The target is a YARHG domain-containing protein from Hyphomicrobiales.

Target sequence: MADQPCDQLWQQRNSIFKAGGYCFRTPRAIAAFGNAGCKYDNILDVPLSARDRQVVNDIQRIERIKACPR

Starting nanobody, numbered sequentially along the chain: DVQLQESGGGLVQAGGSLRLSCAASGSSLRSYTVGWWRQAPGKEREFVARINDYGIITLADSVKGRFTISIDSAENTLALQMNRLKPEDTAVYYCFASDDYVYWGQGTQVTVSS

Predicted complex (target, then binder):
């Protein structure tokens, strides 16, 4: 994970939220994933499994360490 | 991006009050859903209160009537006024701001003694 490019980390994290029914707010994410059929306006309301939540948390930590653009 | 820094935690007797502040820099808090979660020892993080970017406030049932959440747009700060505190309110309180990404503060300890 730490050796992955920022864009790959960004896509992995947001793919999890797309699968969970999240309604994206930024233009980059809307363009990449779309909002058709989304259910949750608040990212913290998205029902993630314990495993997926840990993966998201790990990716966010690495994105911060690498100073990845949002 | 937004950076968040909490303050105002401390030790208080049951029935007392505290006001937590969360100072934001880098972006306006009005652009985000903002709020507070808390975590007591040995428990998972628990939702406390939020204000969405349309100004709609949501409070956890356990704090309704006792806690008030507000934004000071001029100072770009989020506040949590906590009244009638109980020992079960003891926790580390975390400020958050979110859009497609969640920004967390470092946490501030609130301890309510009986």
């Amino acid at each position: 994970m730490a050796d992955q490019p920022c864009d790959q980390l960004w896509q992995q994290r947001n793919s999890i939220f797309k699968a969970g029914g999240y309604c994206f707010r930024t233009p980059r994410a809307i363009a990449a994933f779309g909002n058709a059929g989304c259910k949750y306006d608040n990212i913290l309301d998205v029902p993630l499994s314990a495993r997926d939540r840990q993966v998201v948390n790990d990716i966010q930590r690495i994105e911060r360490i690498k100073a990845c653009p949002r | 991006d937004v950076q968040l820094q909490e303050s105002g935690g401390g030790l208080v007797q049951a029935g007392g009050s505290l006001r937590l502040s969360c100072a934001a820099s880098g972006s306006s808090l009005r652009s985000y859903t903002v709020g507070w979660w808390r975590q007591a020892p040995g428990k998972e993080r628990e939702f406390v209160a939020r204000i969405n970017d349309y100004g709609i406030i949501t409070l956890a049932d356990s704090v309704k009537g006792r806690f008030t959440i507000s934004i000071d747009s001029a100072e770009n700060t989020l506040a949590l006024q906590m009244n009638r505190l109980k020992p079960e309110d003891t926790a580390v309180y975390y400020c958050f701001a979110s859009d497609d990404y969640v920004y967390w503060g470092q946490g501030t300890q609130v301890t309510v003694s009986s």

All structures and binding effects described here are computed predictions, and none has been measured.

## Design 1: Y101F

Y101F, in CDR3, is computed to be favorable. The tyrosine rests against target R13, Q60 and R70 and hydrogen-bonds to the Q60 backbone. Phenylalanine gives up that bond but keeps the packing and extends it to target E63 and R64, while the backbone of binder V102 gains a hydrogen bond to target Q60. A plain ring may sit better among the nonpolar stems of these long side chains. This design becomes the template, the best design so far, on which further substitutions are made.

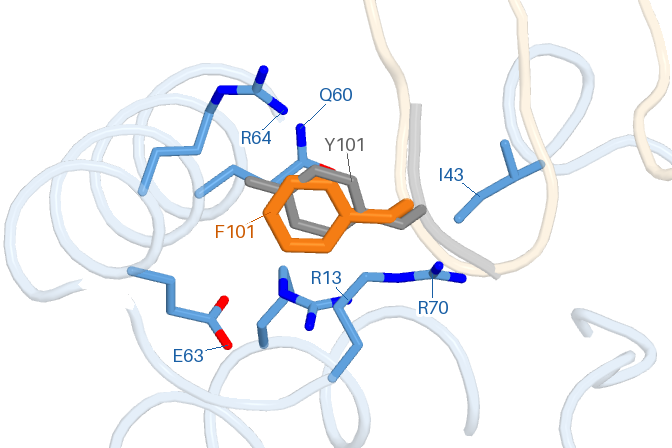
Y101F, with the old side chain in gray, the new one in orange, and target residues including R13, Q60, E63 and R64 in blue. Here and below, any dashes link polar atoms that lie close in one sampled model; the text counts only contacts that most of the models share.

## Design 2: D53V

With D53V in CDR2, predicted affinity is about the same. A salt bridge to target R25 gives way to packing against that arginine. Elsewhere, the binder's V102 backbone gains a hydrogen bond to target R64, and binder Y103 loses one to target R70. The charge at position 53 appears dispensable, and the template keeps D53.

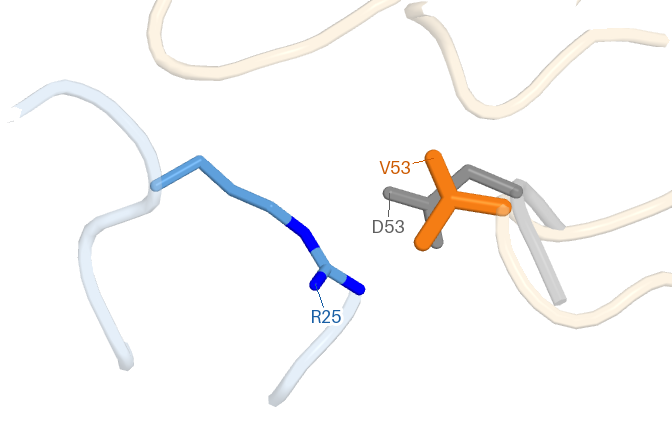
D53V beside target R25.

## Design 3: R50P

R50P, in CDR2, is predicted to destabilize the complex. Arginine lies against target N42 and forms a salt bridge with target D45, whereas proline makes no lasting contact. Binder W104 also leaves target L44. New contacts from binder F47 to target L44 and from the binder's S98 backbone to target R25 apparently do not compensate, and proline may also strain the strand. R50 stays.

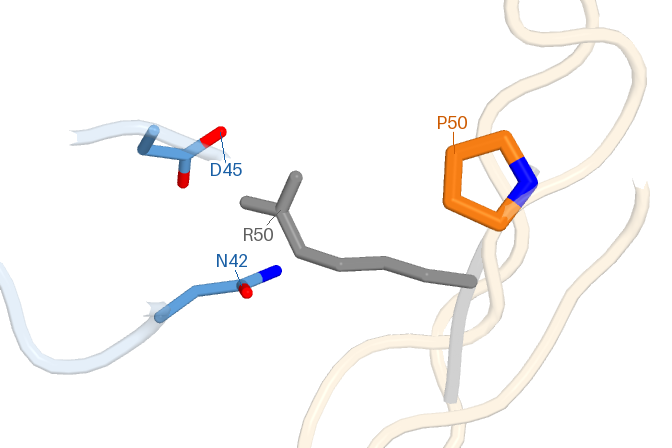
R50P with target N42 and D45.

## Design 4: D53K+D100N

Predicted affinity falls sharply with D53K+D100N. In the template, CDR3 residue D100 nestles against target Y22, F24, R25 and T26, hydrogen-bonding to Y22, T26 and the backbone of R25 and T26. The variant cannot be placed reliably on the target, so its contacts are unknown. A neutral amide may weaken that network, and lysine at CDR2 position 53 may repel target R25, but the effects cannot be separated. Neither substitution is kept.

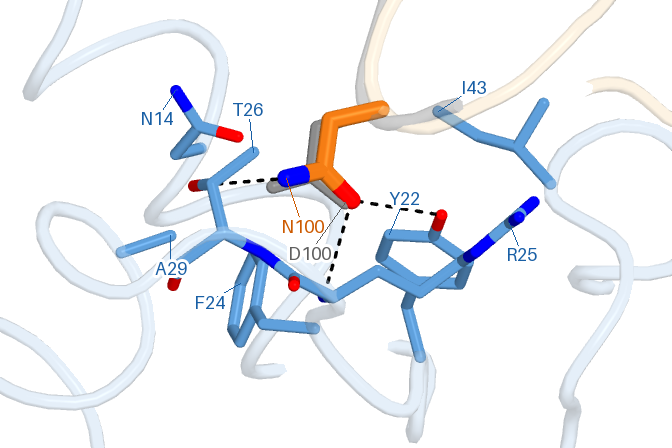
D100N at the target loop containing Y22, F24, R25 and T26.

## Design 5: F96W

F96W, at the base of CDR3, gives a poorer predicted binder. Both rings lie against target L44, so the contacts do not explain the difference. The larger indole may simply be harder to accommodate. The template retains F96.

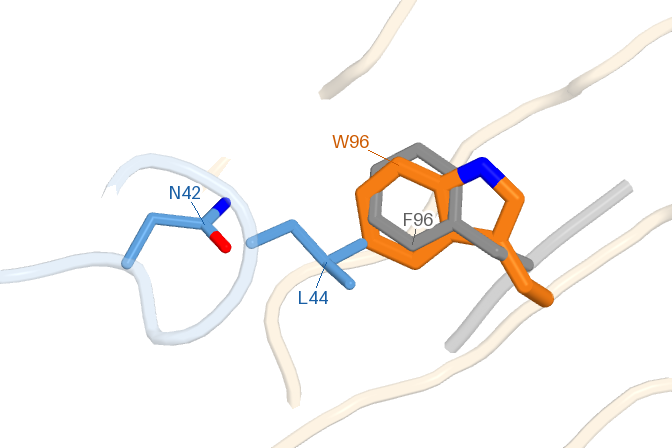
F96W near target N42 and L44.

## Design 6: T33L

The CDR1 substitution T33L is expected to hurt. Threonine only grazes target N42, while leucine presses against it. The added contact puts a bulkier, nonpolar group beside a polar amide and removes a hydroxyl, which may be a poor exchange. T33 remains in the template.

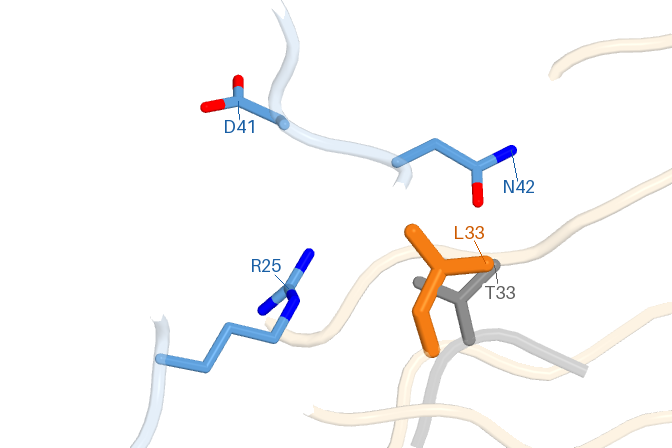
T33L with target R25, D41 and N42.

## Design 7: R50I+Y103W

R50I+Y103W is computed to be strongly unfavorable. Isoleucine in CDR2 still meets target N42 but cannot form the salt bridge to target D45. In CDR3, Y103 lies along target R64 and R70 and hydrogen-bonds to the latter, whereas tryptophan merely brushes R70. Either loss could matter, although the result agrees with R50P in suggesting that the salt bridge is valuable. Both substitutions are dropped.

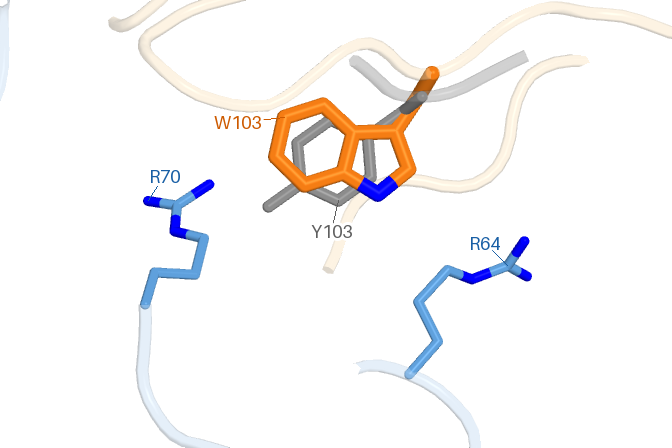
Y103W beside target R64 and R70.

## Design 8: D100H+F101L

D100H+F101L, at adjacent CDR3 positions, yields a far poorer predicted binder. No dependable binding geometry emerges. Histidine is probably a poor match for the target loop that holds the small, charged aspartate, and leucine may cover less of the surface around target R13, Q60 and R64 than phenylalanine does. Their separate contributions are unknown, and the template is unchanged.

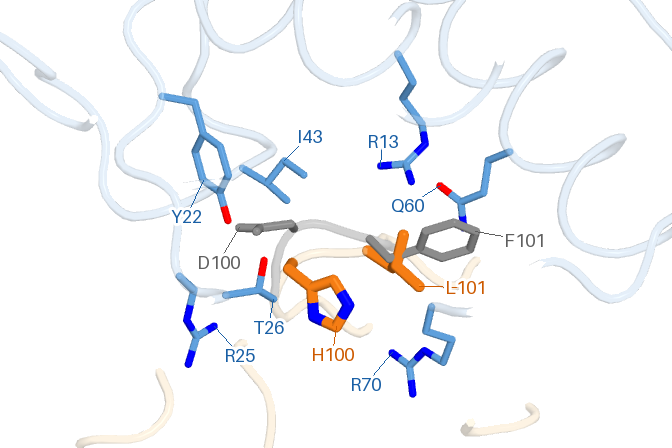
D100H+F101L among target residues including R13, Y22, T26, Q60 and R70.

## Design 9: V102A

V102A, in CDR3, is predicted to destabilize the complex severely. Alanine still touches target L44, but the backbone hydrogen bond to target Q60 disappears. A new bond from binder Y32 to target R70 does not rescue the design. Since alanine has the same backbone groups, valine's branched side chain probably helps position the loop as well as covering the target leucine. The template keeps valine.

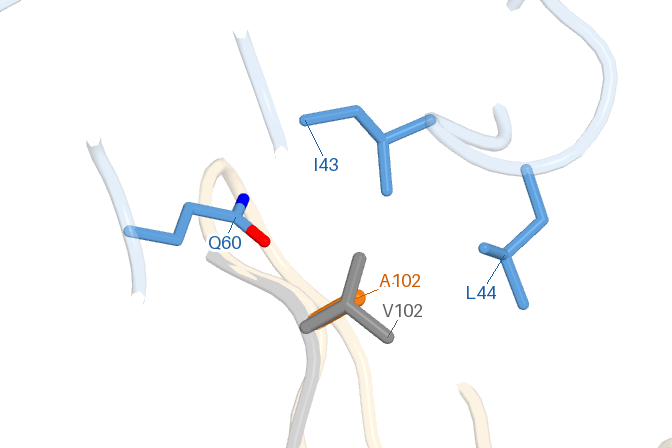
V102A with target I43, L44 and Q60.

## Design 10: S98H

S98H, in CDR3, is computed to be roughly neutral. Serine scarcely reaches target N42 and I43. Histidine packs against both and against target L44, and its backbone hydrogen-bonds to target R25. These extra contacts bring no clear predicted gain, perhaps because burying a polar ring has its own cost. The substitution is not carried forward.

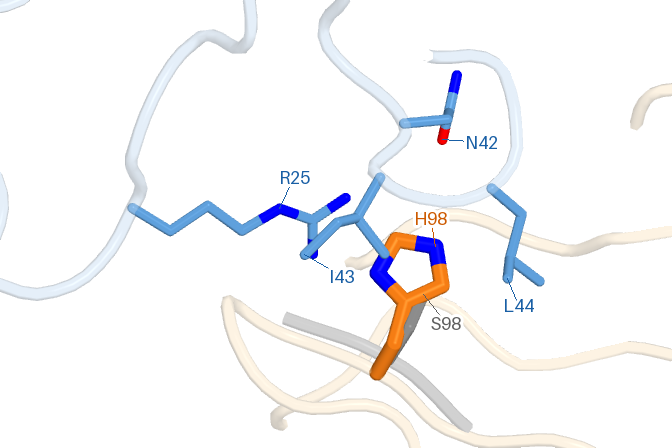
S98H near target R25, N42, I43 and L44.

## Design 11: L29S+V102I

Predicted affinity rises with L29S+V102I. Isoleucine preserves the contact with target L44 and the backbone bond to target Q60, and also reaches target I43. Binder D1 gains a salt bridge and binder V2 a backbone hydrogen bond, both to target R64, while binder Y103 loses its bond to target R70.

CDR1 position 29 has no persistent target contact before or after. Fuller hydrophobic packing at 102 is a plausible explanation that also fits V102A, but neither substitution is tested alone. Both enter the template.

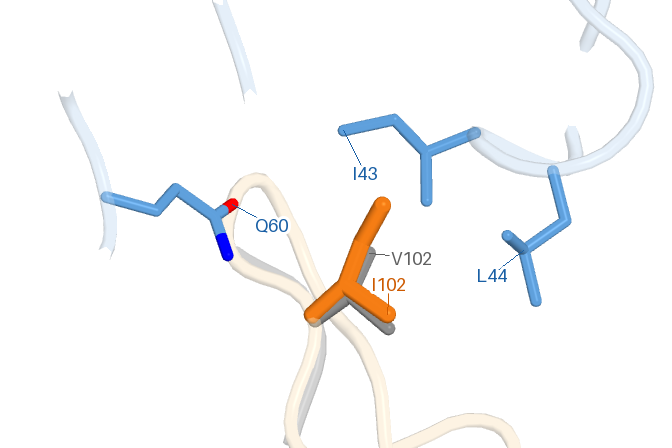
V102I with target I43, L44 and Q60.

## Design 12: F96G+D99N

The CDR3 pair F96G+D99N is computed to be unfavorable. Glycine retains little contact with target L44. Asparagine loses the backbone hydrogen bond that D99 makes to target Y22 and only skims target I43 and R70.

The binder also shifts, breaking the links from its D1, V2 and D53 to target R70, R64 and R25, respectively. Binder W37 gains a hydrogen bond to target D45, but binder R45 ends up against the like-charged target R53. A more flexible loop base might allow this movement, though either substitution could be responsible. Neither is retained.

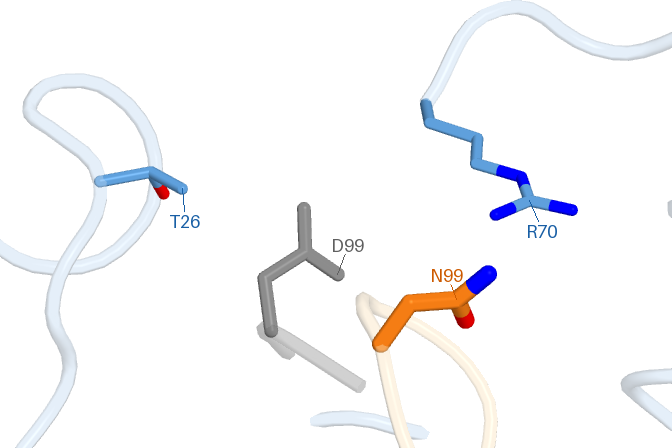
D99N with target T26 and R70.

## Design 13: D99R

D99R, in CDR3, leaves predicted affinity essentially unchanged. The backbone bond to target Y22 survives, and arginine adds packing against target R25 and T26 and a hydrogen bond to the R25 backbone. Tolerance of a charge reversal suggests that backbone placement matters more here than side-chain identity. The template keeps D99.

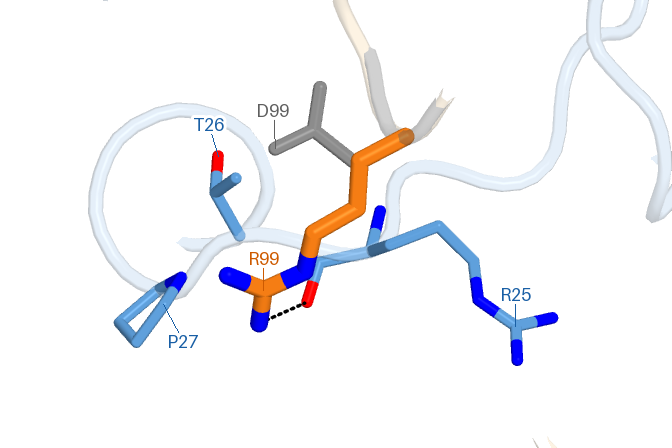
D99R beside target R25, T26 and P27.

## Design 14: D100E+I102A

D100E+I102A, both in CDR3, is expected to hurt greatly. The modelled placement is too uncertain to assign contacts. Glutamate preserves the charge but may be too long for the hydrogen bonds around target Y22 and T26, and alanine removes much of the side chain that covers target I43 and L44. Alanine at 102 is already very unfavorable alone in design 9, so this result cannot show whether glutamate is tolerated. The pair is discarded.

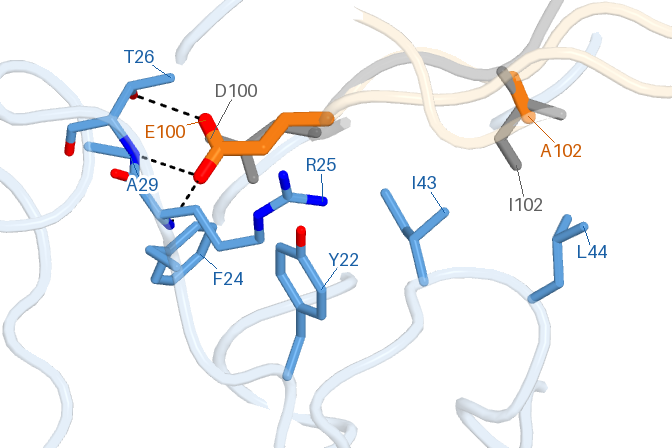
D100E+I102A with target residues including Y22, R25, T26, I43 and L44.

## Design 15: Y54K

Y54K, in CDR2, gives a better predicted binder. Tyrosine makes only glancing contact with target R25, and lysine has no stable target contact. However, binder T33 and the backbone of binder S98 both gain hydrogen bonds to that arginine. The benefit may be indirect, with removal of the ring letting the arginine settle against other binder residues. K54 joins the template.

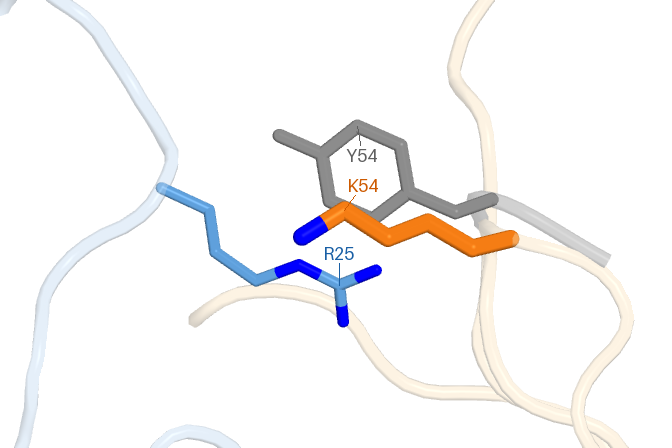
Y54K near target R25.

## Design 16: S28N+F96D

S28N+F96D is predicted to stabilize the complex. Neither residue at CDR1 position 28 steadily engages the target, and aspartate at CDR3 position 96 lies against target L44 as phenylalanine does. The contacts do not explain the gain, and neither substitution can take sole credit. An aromatic ring at 96 is evidently not required in this setting. Both substitutions are kept.

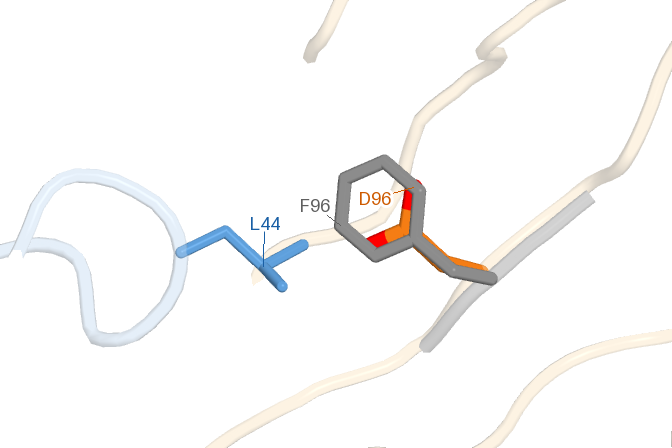
F96D beside target L44.

## The final design and what the target favors

Design 16 is the best overall, carrying S28N+L29S+Y54K+F96D+Y101F+V102I. It is a far better predicted binder than the starting nanobody, and its interface is modelled with confidence.

Final sequence: DVQLQESGGGLVQAGGSLRLSCAASGSNSRSYTVGWWRQAPGKEREFVARINDKGIITLADSVKGRFTISIDSAENTLALQMNRLKPEDTAVYYCDASDDFIYWGQGTQVTVSS

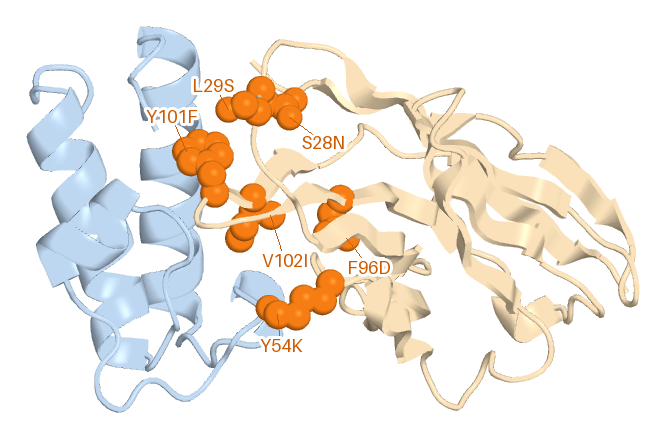
The final complex, with the target in pale blue, the binder in pale orange, and side chains that differ from the start as orange spheres.

The predictions favor an interface centered on binder positions 100 to 102. They support aspartate at 100 to hydrogen-bond with the target loop from Y22 to T26, although every replacement there comes with a second substitution. At 101 they prefer phenylalanine to tyrosine against target R13, Q60, E63, R64 and R70. At 102 they favor a branched hydrophobic residue, with isoleucine covering target I43 and L44 while binder W37 and W104 also flank that leucine.

Around this core, the favored design pairs binder R50 with target D45 and binder D1 with target R64 and R70. It keeps the binder's small, polar T33 and its Y103, and has lysine in place of tyrosine at 54. Binder positions 53, 98 and 99 each tolerate a quite different side chain without predicted gain, so added contact alone is a poor guide.

The predictions argue against removing R50, shrinking 102 to alanine, or placing leucine at 33 or tryptophan at 96. On the less direct evidence of paired substitutions, they also discourage replacing D100 or using glycine at 96 or tryptophan at 103.